A glutamine, with an amide that can both donate and accept hydrogen bonds, sits among the leucines and phenylalanines of this helical site. The target is a TetR-like C-terminal domain-containing protein from Actinomycetes, and the binder is a nanobody, numbered sequentially rather than by an antibody scheme. All structures and binding outcomes here are computed, not measured.

Target: MALPDTGDLESDLRAVLRGTVAALTEPATDRLQRAITAEIQTDLVVADELVYRLLRPQLDATAARITAGVQAGQAGESVNPQLAAELLFGPVFHRWLLRTGPLDDEFADGVLAMVLAGLRPR

Starting nanobody: QVQLVESGGGSVQPGESLRLSCQASGRGFSIMVMAWYRQAPGKQRELVARILGSSFIEYGDSAWGRFTISRDNTRNTVYLQMTSLNVEDTAVYYCNGLQLGNFFGGKGDEYWGRGTQVTVSS

In silico complex, binder last:
Amino acid sequence: MALPDTGDLESDLRAVLRGTVAALTEPATDRLQRAITAEIQTDLVVADELVYRLLRPQLDATAARITAGVQAGQAGESVNPQLAAELLFGPVFHRWLLRTGPLDDEFADGVLAMVLAGLRPR
Amino acid sequence: QVQLVESGGGSVQPGESLRLSCQASGRGFSIMVMAWYRQAPGKQRELVARILGSSFIEYGDSAWGRFTISRDNTRNTVYLQMTSLNVEDTAVYYCNGLQLGNFFGGKGDEYWGRGTQVTVSS
């Protein structure tokens, strides 16, 4: 699994994060994802399969895209790509899960802006 | 790849019970959403039941109260227990499996069995 690499880190991460918001706000996907989330709270075997087969590859692909951005001078060398990937998706999942506010492109862009501020070259 | 093979179909009289089984081969059964669909002659295929686990079970209108879906992840098998059968339940019953494409509910691959005939007649 690999994220698109257009040569512009911000644009590539924006597309991924907005795509995630679009998927989670689609009614059938929303229902399925909530069912999966509930199932993993009580079934460790299912939870381990989901982390290994789905979540870890998505986090790794995002971290790899950020690492490429470091190599291209679009992010600082001291950046932790795995943490940055988690910070991109964490607030989206939190808002989706707990229904704390509108889940939309404006929220995704705000999350991205905060993460990108932490990724700036020094 | 996943292969789905149904069994347990046959001819029964009204009021009788029948149990369908679907054996899945391949990886990822425990995180696959499994379902039974049916198609009666001259009718559109319709959902009978769908399951991920104890937190996600759905029944179609025609099955509610009479049919029970369950799964055994150690045997890679999903079941449909049908009771109080009537002539309107006559159909080909299909096993269906849906894999997620990513952790946040992206679409993955969908698999269908070849079907098993259930015939209810006096």
């Amino acid at each position: 699994m690999a994220l698109p690499d257009t040569g512009d880190l911000e644009s590539d991460l924006r597309a991924v994060l907005r795509g995630t918001v679009a998927a989670l706000t689609e009614p059938a996907t929303d229902r399925l994802q909530r069912a999966i989330t509930a199932e993993i709270q009580t079934d460790l075997v299912v939870a381990d399969e989901l982390v290994y087969r789905l979540l870890r590859p998505q986090l790794d692909a995002t971290a790899a895209r950020i690492t490429a951005g470091v190599q291209a001078g679009q992010a600082g060398e001291s950046v932790n790509p795995q943490l940055a990937a988690e910070l991109l998706f964490g607030p989206v999942f939190h808002r989706w899960l707990l229904r704390t506010g509108p889940l939309d492109d404006e929220f995704a862009d705000g999350v991205l802006a905060m993460v990108l501020a932490g990724l700036r070259p020094r | 790849q996943v292969q789905l093979v149904e069994s347990g179909g046959g001819s029964v009289q009204p009021g009788e019970s029948l149990r369908l089984s679907c054996q899945a081969s391949g990886r990822g059964f425990s995180i696959m959403v499994m379902a039974w669909y049916r198609q009666a002659p001259g009718k559109q295929r319709e959902l009978v039941a769908r399951i991920l686990g104890s937190s996600f079970i759905e029944y179609g209108d025609s099955a509610w109260g009479r049919f029970t879906i369950s799964r055994d992840n150690t045997r890679n098998t999903v079941y449909l227990q049908m009771t109080s059968l009537n002539v309107e339940d006559t159909a080909v019953y299909y096993c269906n499996g849906l894999q997620l494409g990513n952790f946040f509910g992206g679409k993955g691959d969908e698999y269908w069995g070849r079907g098993t005939q259930v015939t209810v007649s006096s």

That glutamine is the target's Gln33, which hydrogen-bonds to the backbone of binder Phe103 and Gly105 in CDR3. From CDR2, binder Ser54 and Ser55 bond to target Glu39, while Ile31 in CDR1 lies along the helix spanning target Val46 to Leu54. Each candidate is made from the reference, the best design so far, and judged against it.

After E58R and L100F, the binder is predicted to match the reference. Binder Glu58 in CDR2 gives up its salt bridge to target Arg31, and the arginine finds no steady partner. In CDR3, Phe100 covers target Leu32, Ile36 and Leu54 just as leucine does. The bridge may be dispensable, though the mutations could offset each other. Neither is kept.

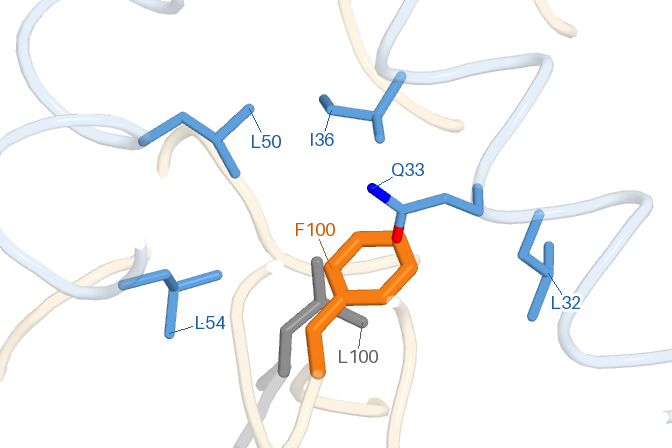
L100F beside target Leu32, Gln33, Ile36 and Leu54, with the old side chain gray, the new one orange and target residues blue. Throughout, dashed lines are the polar contacts of just the one model drawn; only those that persist from model to model count as bonds in the text.

For predicted binding, I31P with S55Y is detrimental. The model cannot place this candidate confidently, so there are no new contacts to read. Proline may distort CDR1, or tyrosine may be too bulky to replace serine against target Glu39.

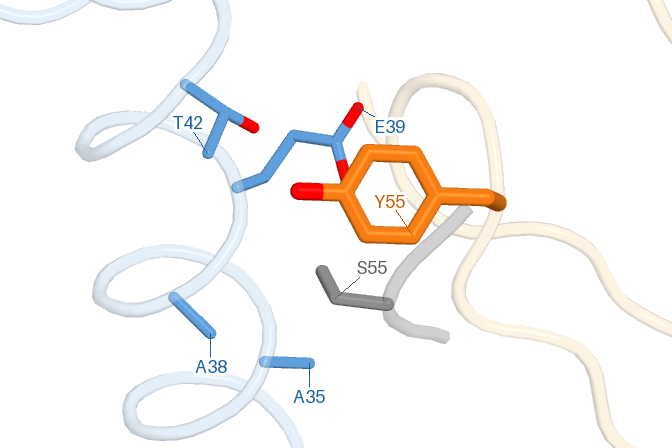
S55Y laid onto the reference pose, near target Ala35, Ala38, Glu39 and Thr42.

The F56Y variant is expected to keep its affinity. Either ring at this CDR2 position rests against target Ala35, and the added hydroxyl finds no partner.

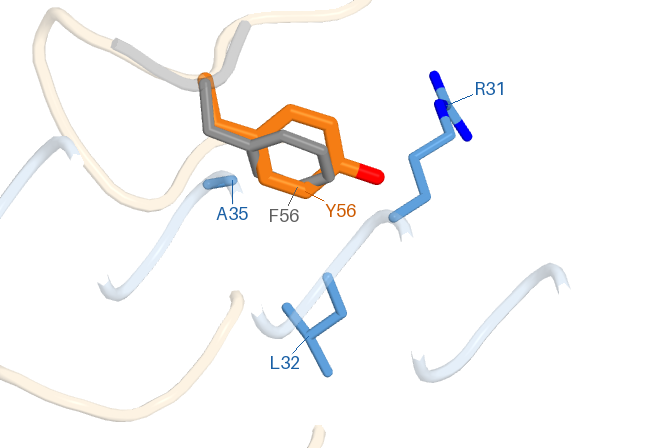
F56Y with target Arg31, Leu32 and Ala35.

The short version for F56M: likely no change in computed binding. Methionine retains target Ala35 and also reaches Leu32, so a ring seems optional here. The reference keeps Phe56.

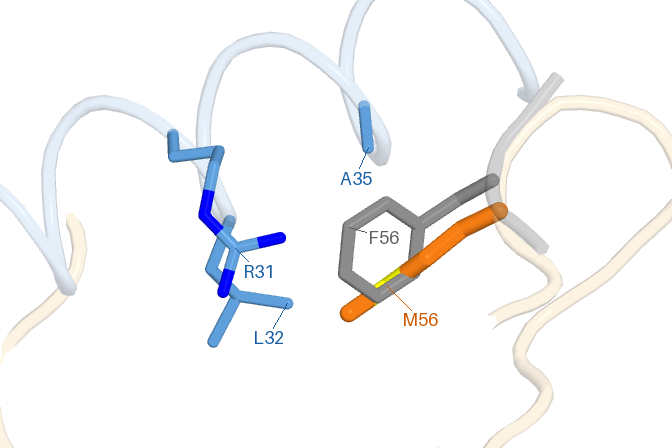
F56M with target Arg31, Leu32 and Ala35.

Per the model, G53D with S54I probably lowers affinity. Where binder Gly53 only grazes target Glu39, aspartate presses one negative charge against another. Ile54 loses the backbone bond that serine makes to Glu39, and Ser55 loses part of its hold too. Repulsion and lost hydrogen bonds are both plausible causes.

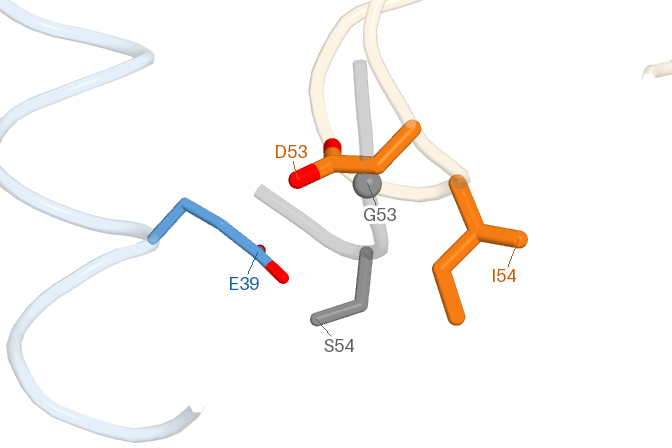
G53D and S54I beside target Glu39.

S54R with F103E produces looser predicted binding, with no reliable pose. In the reference, binder Phe103 nestles against target Leu50, Leu54 and Leu55, an inhospitable place for a carboxylate. But Ser54, a partner of target Glu39, changes too, so the blame cannot be assigned.

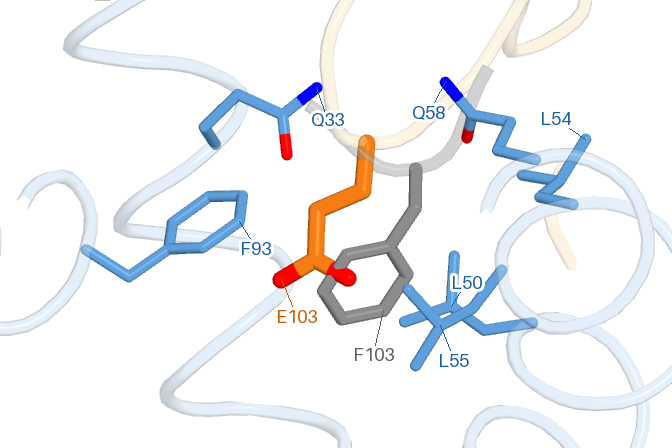
F103E among target Gln33, Leu50, Leu54, Leu55 and Phe93.

After F56N and F104D, the model expects a loss in affinity and again settles on no convincing pose. Binder Phe104 normally fits among target Thr20, Gln58, Phe89 and Phe93. Aspartate would be costly to strip of water there, making it my main suspect, although Asn56 also removes a nonpolar partner for target Ala35.

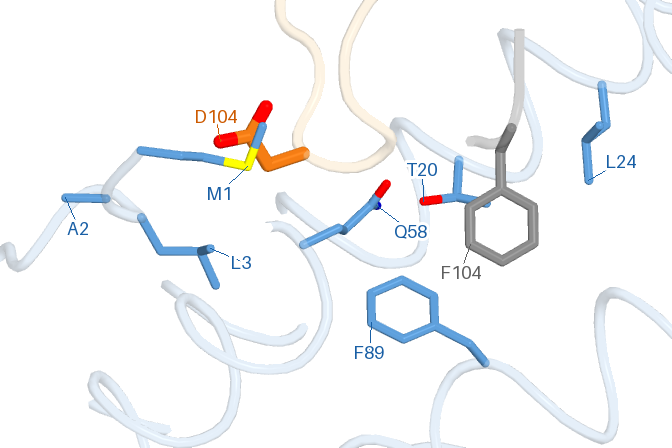
F104D laid onto the reference pose, near target Thr20, Leu24, Gln58 and Phe89.

For binding, I31W is computed to be neutral. Tryptophan keeps target Glu49, Leu50, Arg53 and Leu54 but loses Val46, while binder Leu98 picks up target Leu32. There appears to be room for bulk but no reward, and Ile31 stays.

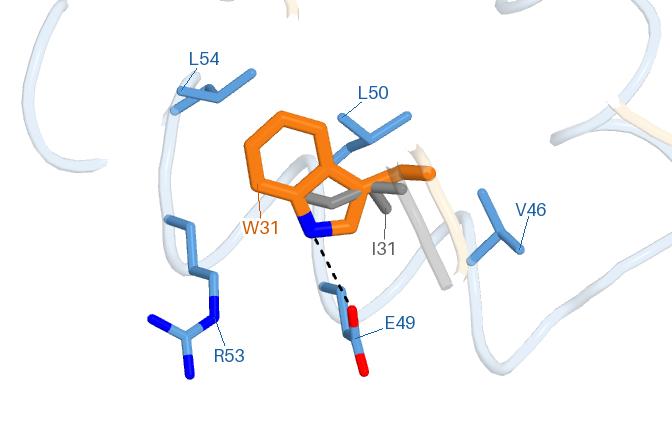
I31W against target Val46, Glu49, Leu50, Arg53 and Leu54.

The I31D, S55V variant loses predicted affinity. Binder Asp31 forms a salt bridge with target Arg53 but abandons isoleucine's broad nonpolar contact. Val55 touches target Val46 instead of bonding to Glu39. The new charge pair apparently cannot pay for what the two mutations remove.

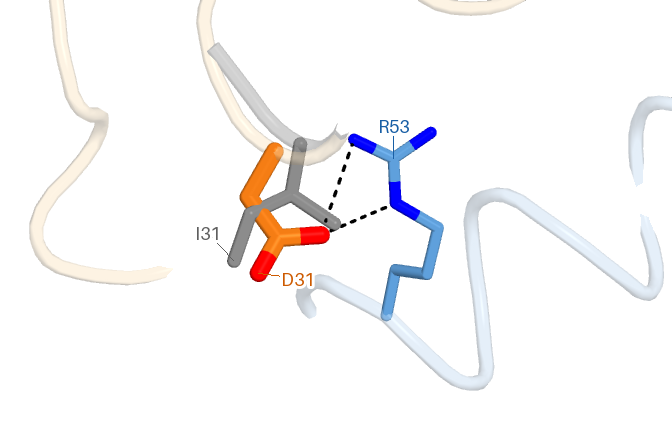
I31D and target Arg53, with the old binder laid onto the new pose.

The short version for L100R: likely better binding, by the model's estimate. Arginine gives up leucine's contacts with target Leu32 and Ile36, keeps Leu54, and hydrogen-bonds to Gln33. Binder Leu52 also picks up target Ala35. Arginine's long stem and polar tip plausibly suit a spot where a hydrophobic surface meets an amide. This becomes the reference.

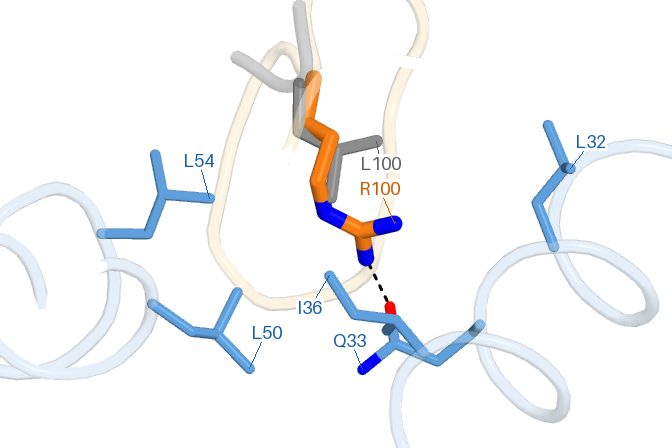
L100R with target Leu32, Gln33, Ile36, Leu50 and Leu54.

Per the model, S30M with V33L probably boosts affinity. In CDR1, Ser30 only brushes target Val46 and Glu49, whereas methionine lies against both and reaches Val45. Binder Leu33 keeps valine's contact with target Leu32, and binder Leu52 shifts from Ala35 to Leu32. More buried nonpolar surface is a reasonable explanation, though neither mutation is tested alone. Both join Arg100 in the reference.

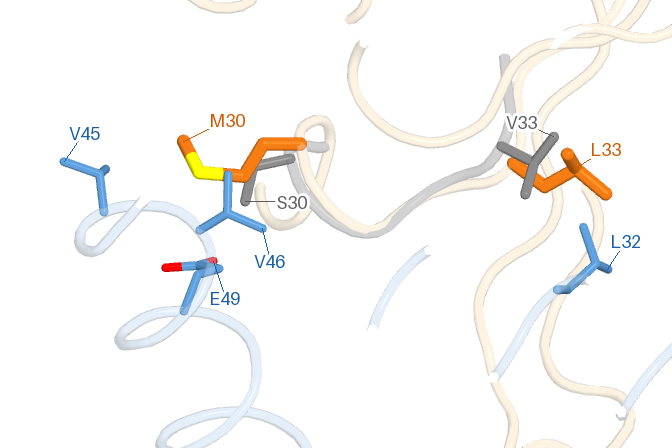
S30M and V33L with target Leu32, Val45, Val46 and Glu49.

G28R produces looser modelled binding. Binder Gly28 in CDR1 skims target Glu49 and Arg53, while arginine bonds to the Arg53 backbone. Binder Ser55 gains a bond to target Glu39, and Leu52 slips off target Leu32. These contacts do not clearly explain the loss; perhaps the loop needs glycine's flexibility, or the added positive charge sits too near Arg53.

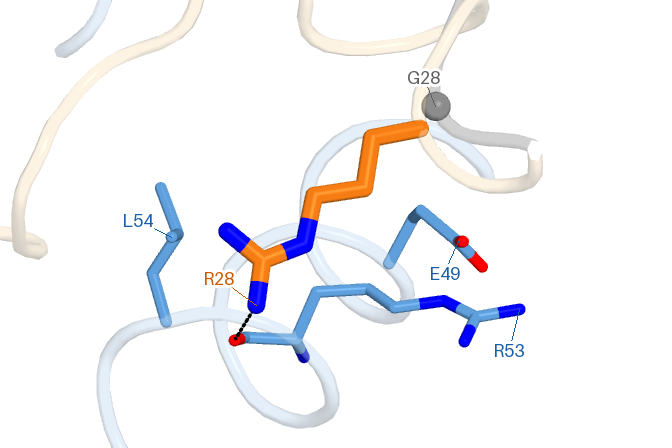
G28R near target Glu49, Arg53 and Leu54.

After Q99S and R100L, the binder is predicted to fall behind the reference. Ser99 loses glutamine's faint touch on target Arg53. Leu100 recovers target Leu32 and Ile36 but forfeits the Gln33 bond, while binder Leu52 and Phe56 both leave Leu32. This fits the earlier preference for arginine, though Q99S may contribute.

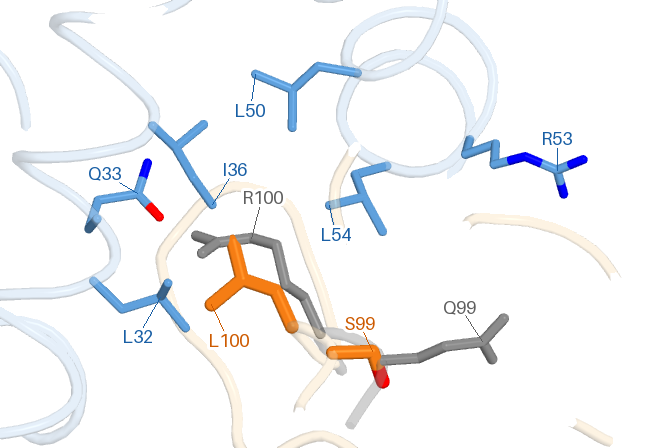
R100L and Q99S with target Leu32, Gln33, Ile36, Arg53 and Leu54.

For expected binding, R27Y with R100H is detrimental. Tyr27 in CDR1 lies against target Arg53 and removes a pairing of positive charges, which looks helpful on paper. His100, however, keeps only target Leu54, perhaps being too short to reach Gln33. That missing bond is the likelier cause, but it is not isolated.

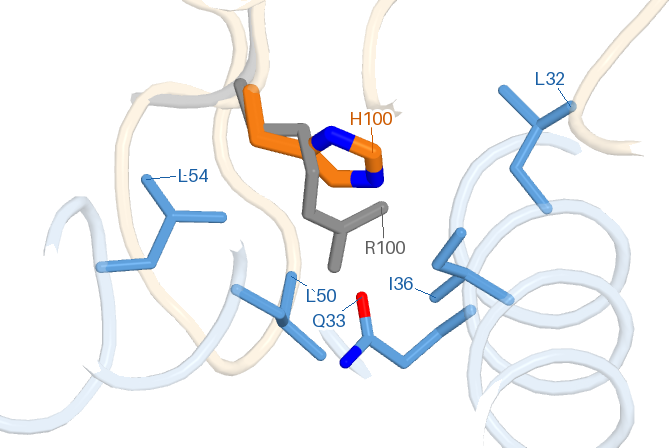
R100H with target Leu32, Gln33, Ile36, Leu50 and Leu54.

The L33H variant loses affinity in the prediction. Histidine still touches target Leu32, and binder Arg50 is no longer close to the like charge of target Arg31, so the contacts alone offer no explanation. A polar ring may simply be a poorer neighbor for Leu32 than an aliphatic chain.

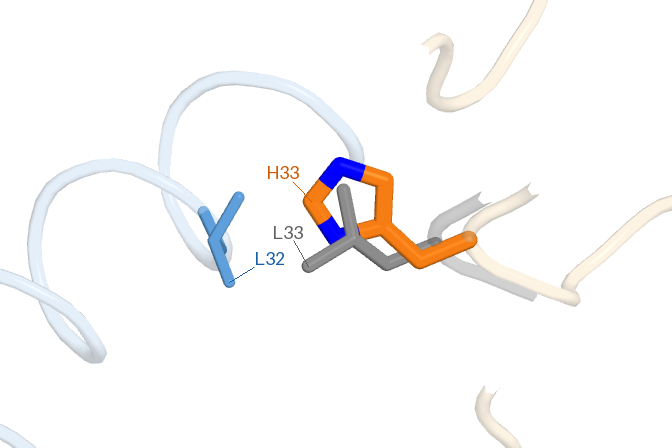
L33H beside target Leu32.

The short version for Q99E: likely no change in predicted affinity. Binder Gln99 is only marginally in reach of target Arg53, and glutamate forms no lasting contact despite its opposite charge. It is not kept.

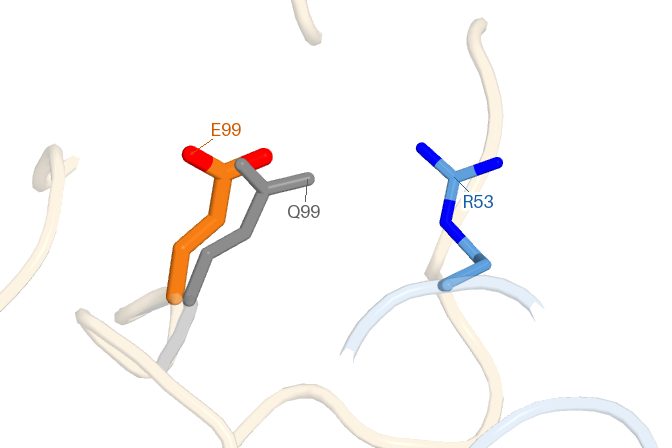
Q99E near target Arg53.

The best design overall carries S30M, V33L and L100R. It is predicted to bind far better than the start, with moderate confidence in the modelled interface.

Final nanobody: QVQLVESGGGSVQPGESLRLSCQASGRGFMIMLMAWYRQAPGKQRELVARILGSSFIEYGDSAWGRFTISRDNTRNTVYLQMTSLNVEDTAVYYCNGLQRGNFFGGKGDEYWGRGTQVTVSS

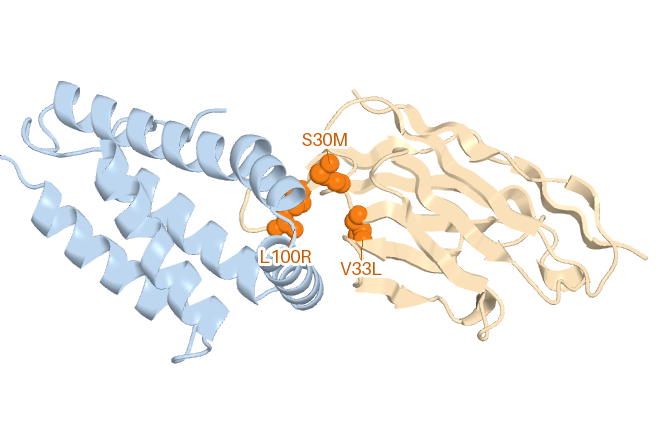
The final complex, target pale blue and binder pale orange, with side chains that differ from the start as orange spheres.

The predictions favor a hydrophobic interface with a few well-placed hydrogen bonds. In CDR3, they favor Arg100 reaching target Gln33, Phe103 against Leu50, Leu54 and Leu55, and Phe104 beside Phe89 and Phe93. In CDR1, they favor nonpolar side chains: Met30 over target Val45 and Val46, isoleucine or tryptophan at 31, and an aliphatic residue at 33 against Leu32. In CDR2, small residues at 53 to 55 suit target Glu39, while position 56 accepts phenylalanine, tyrosine or methionine.

Avoid arginine at binder position 28 and histidine at 33. Acidic residues at 31, 53, 103 and 104 also look unfavorable, although each is tried only alongside another mutation. Target Arg53 is a tempting partner, but no candidate that adds a bond to it improves predicted binding.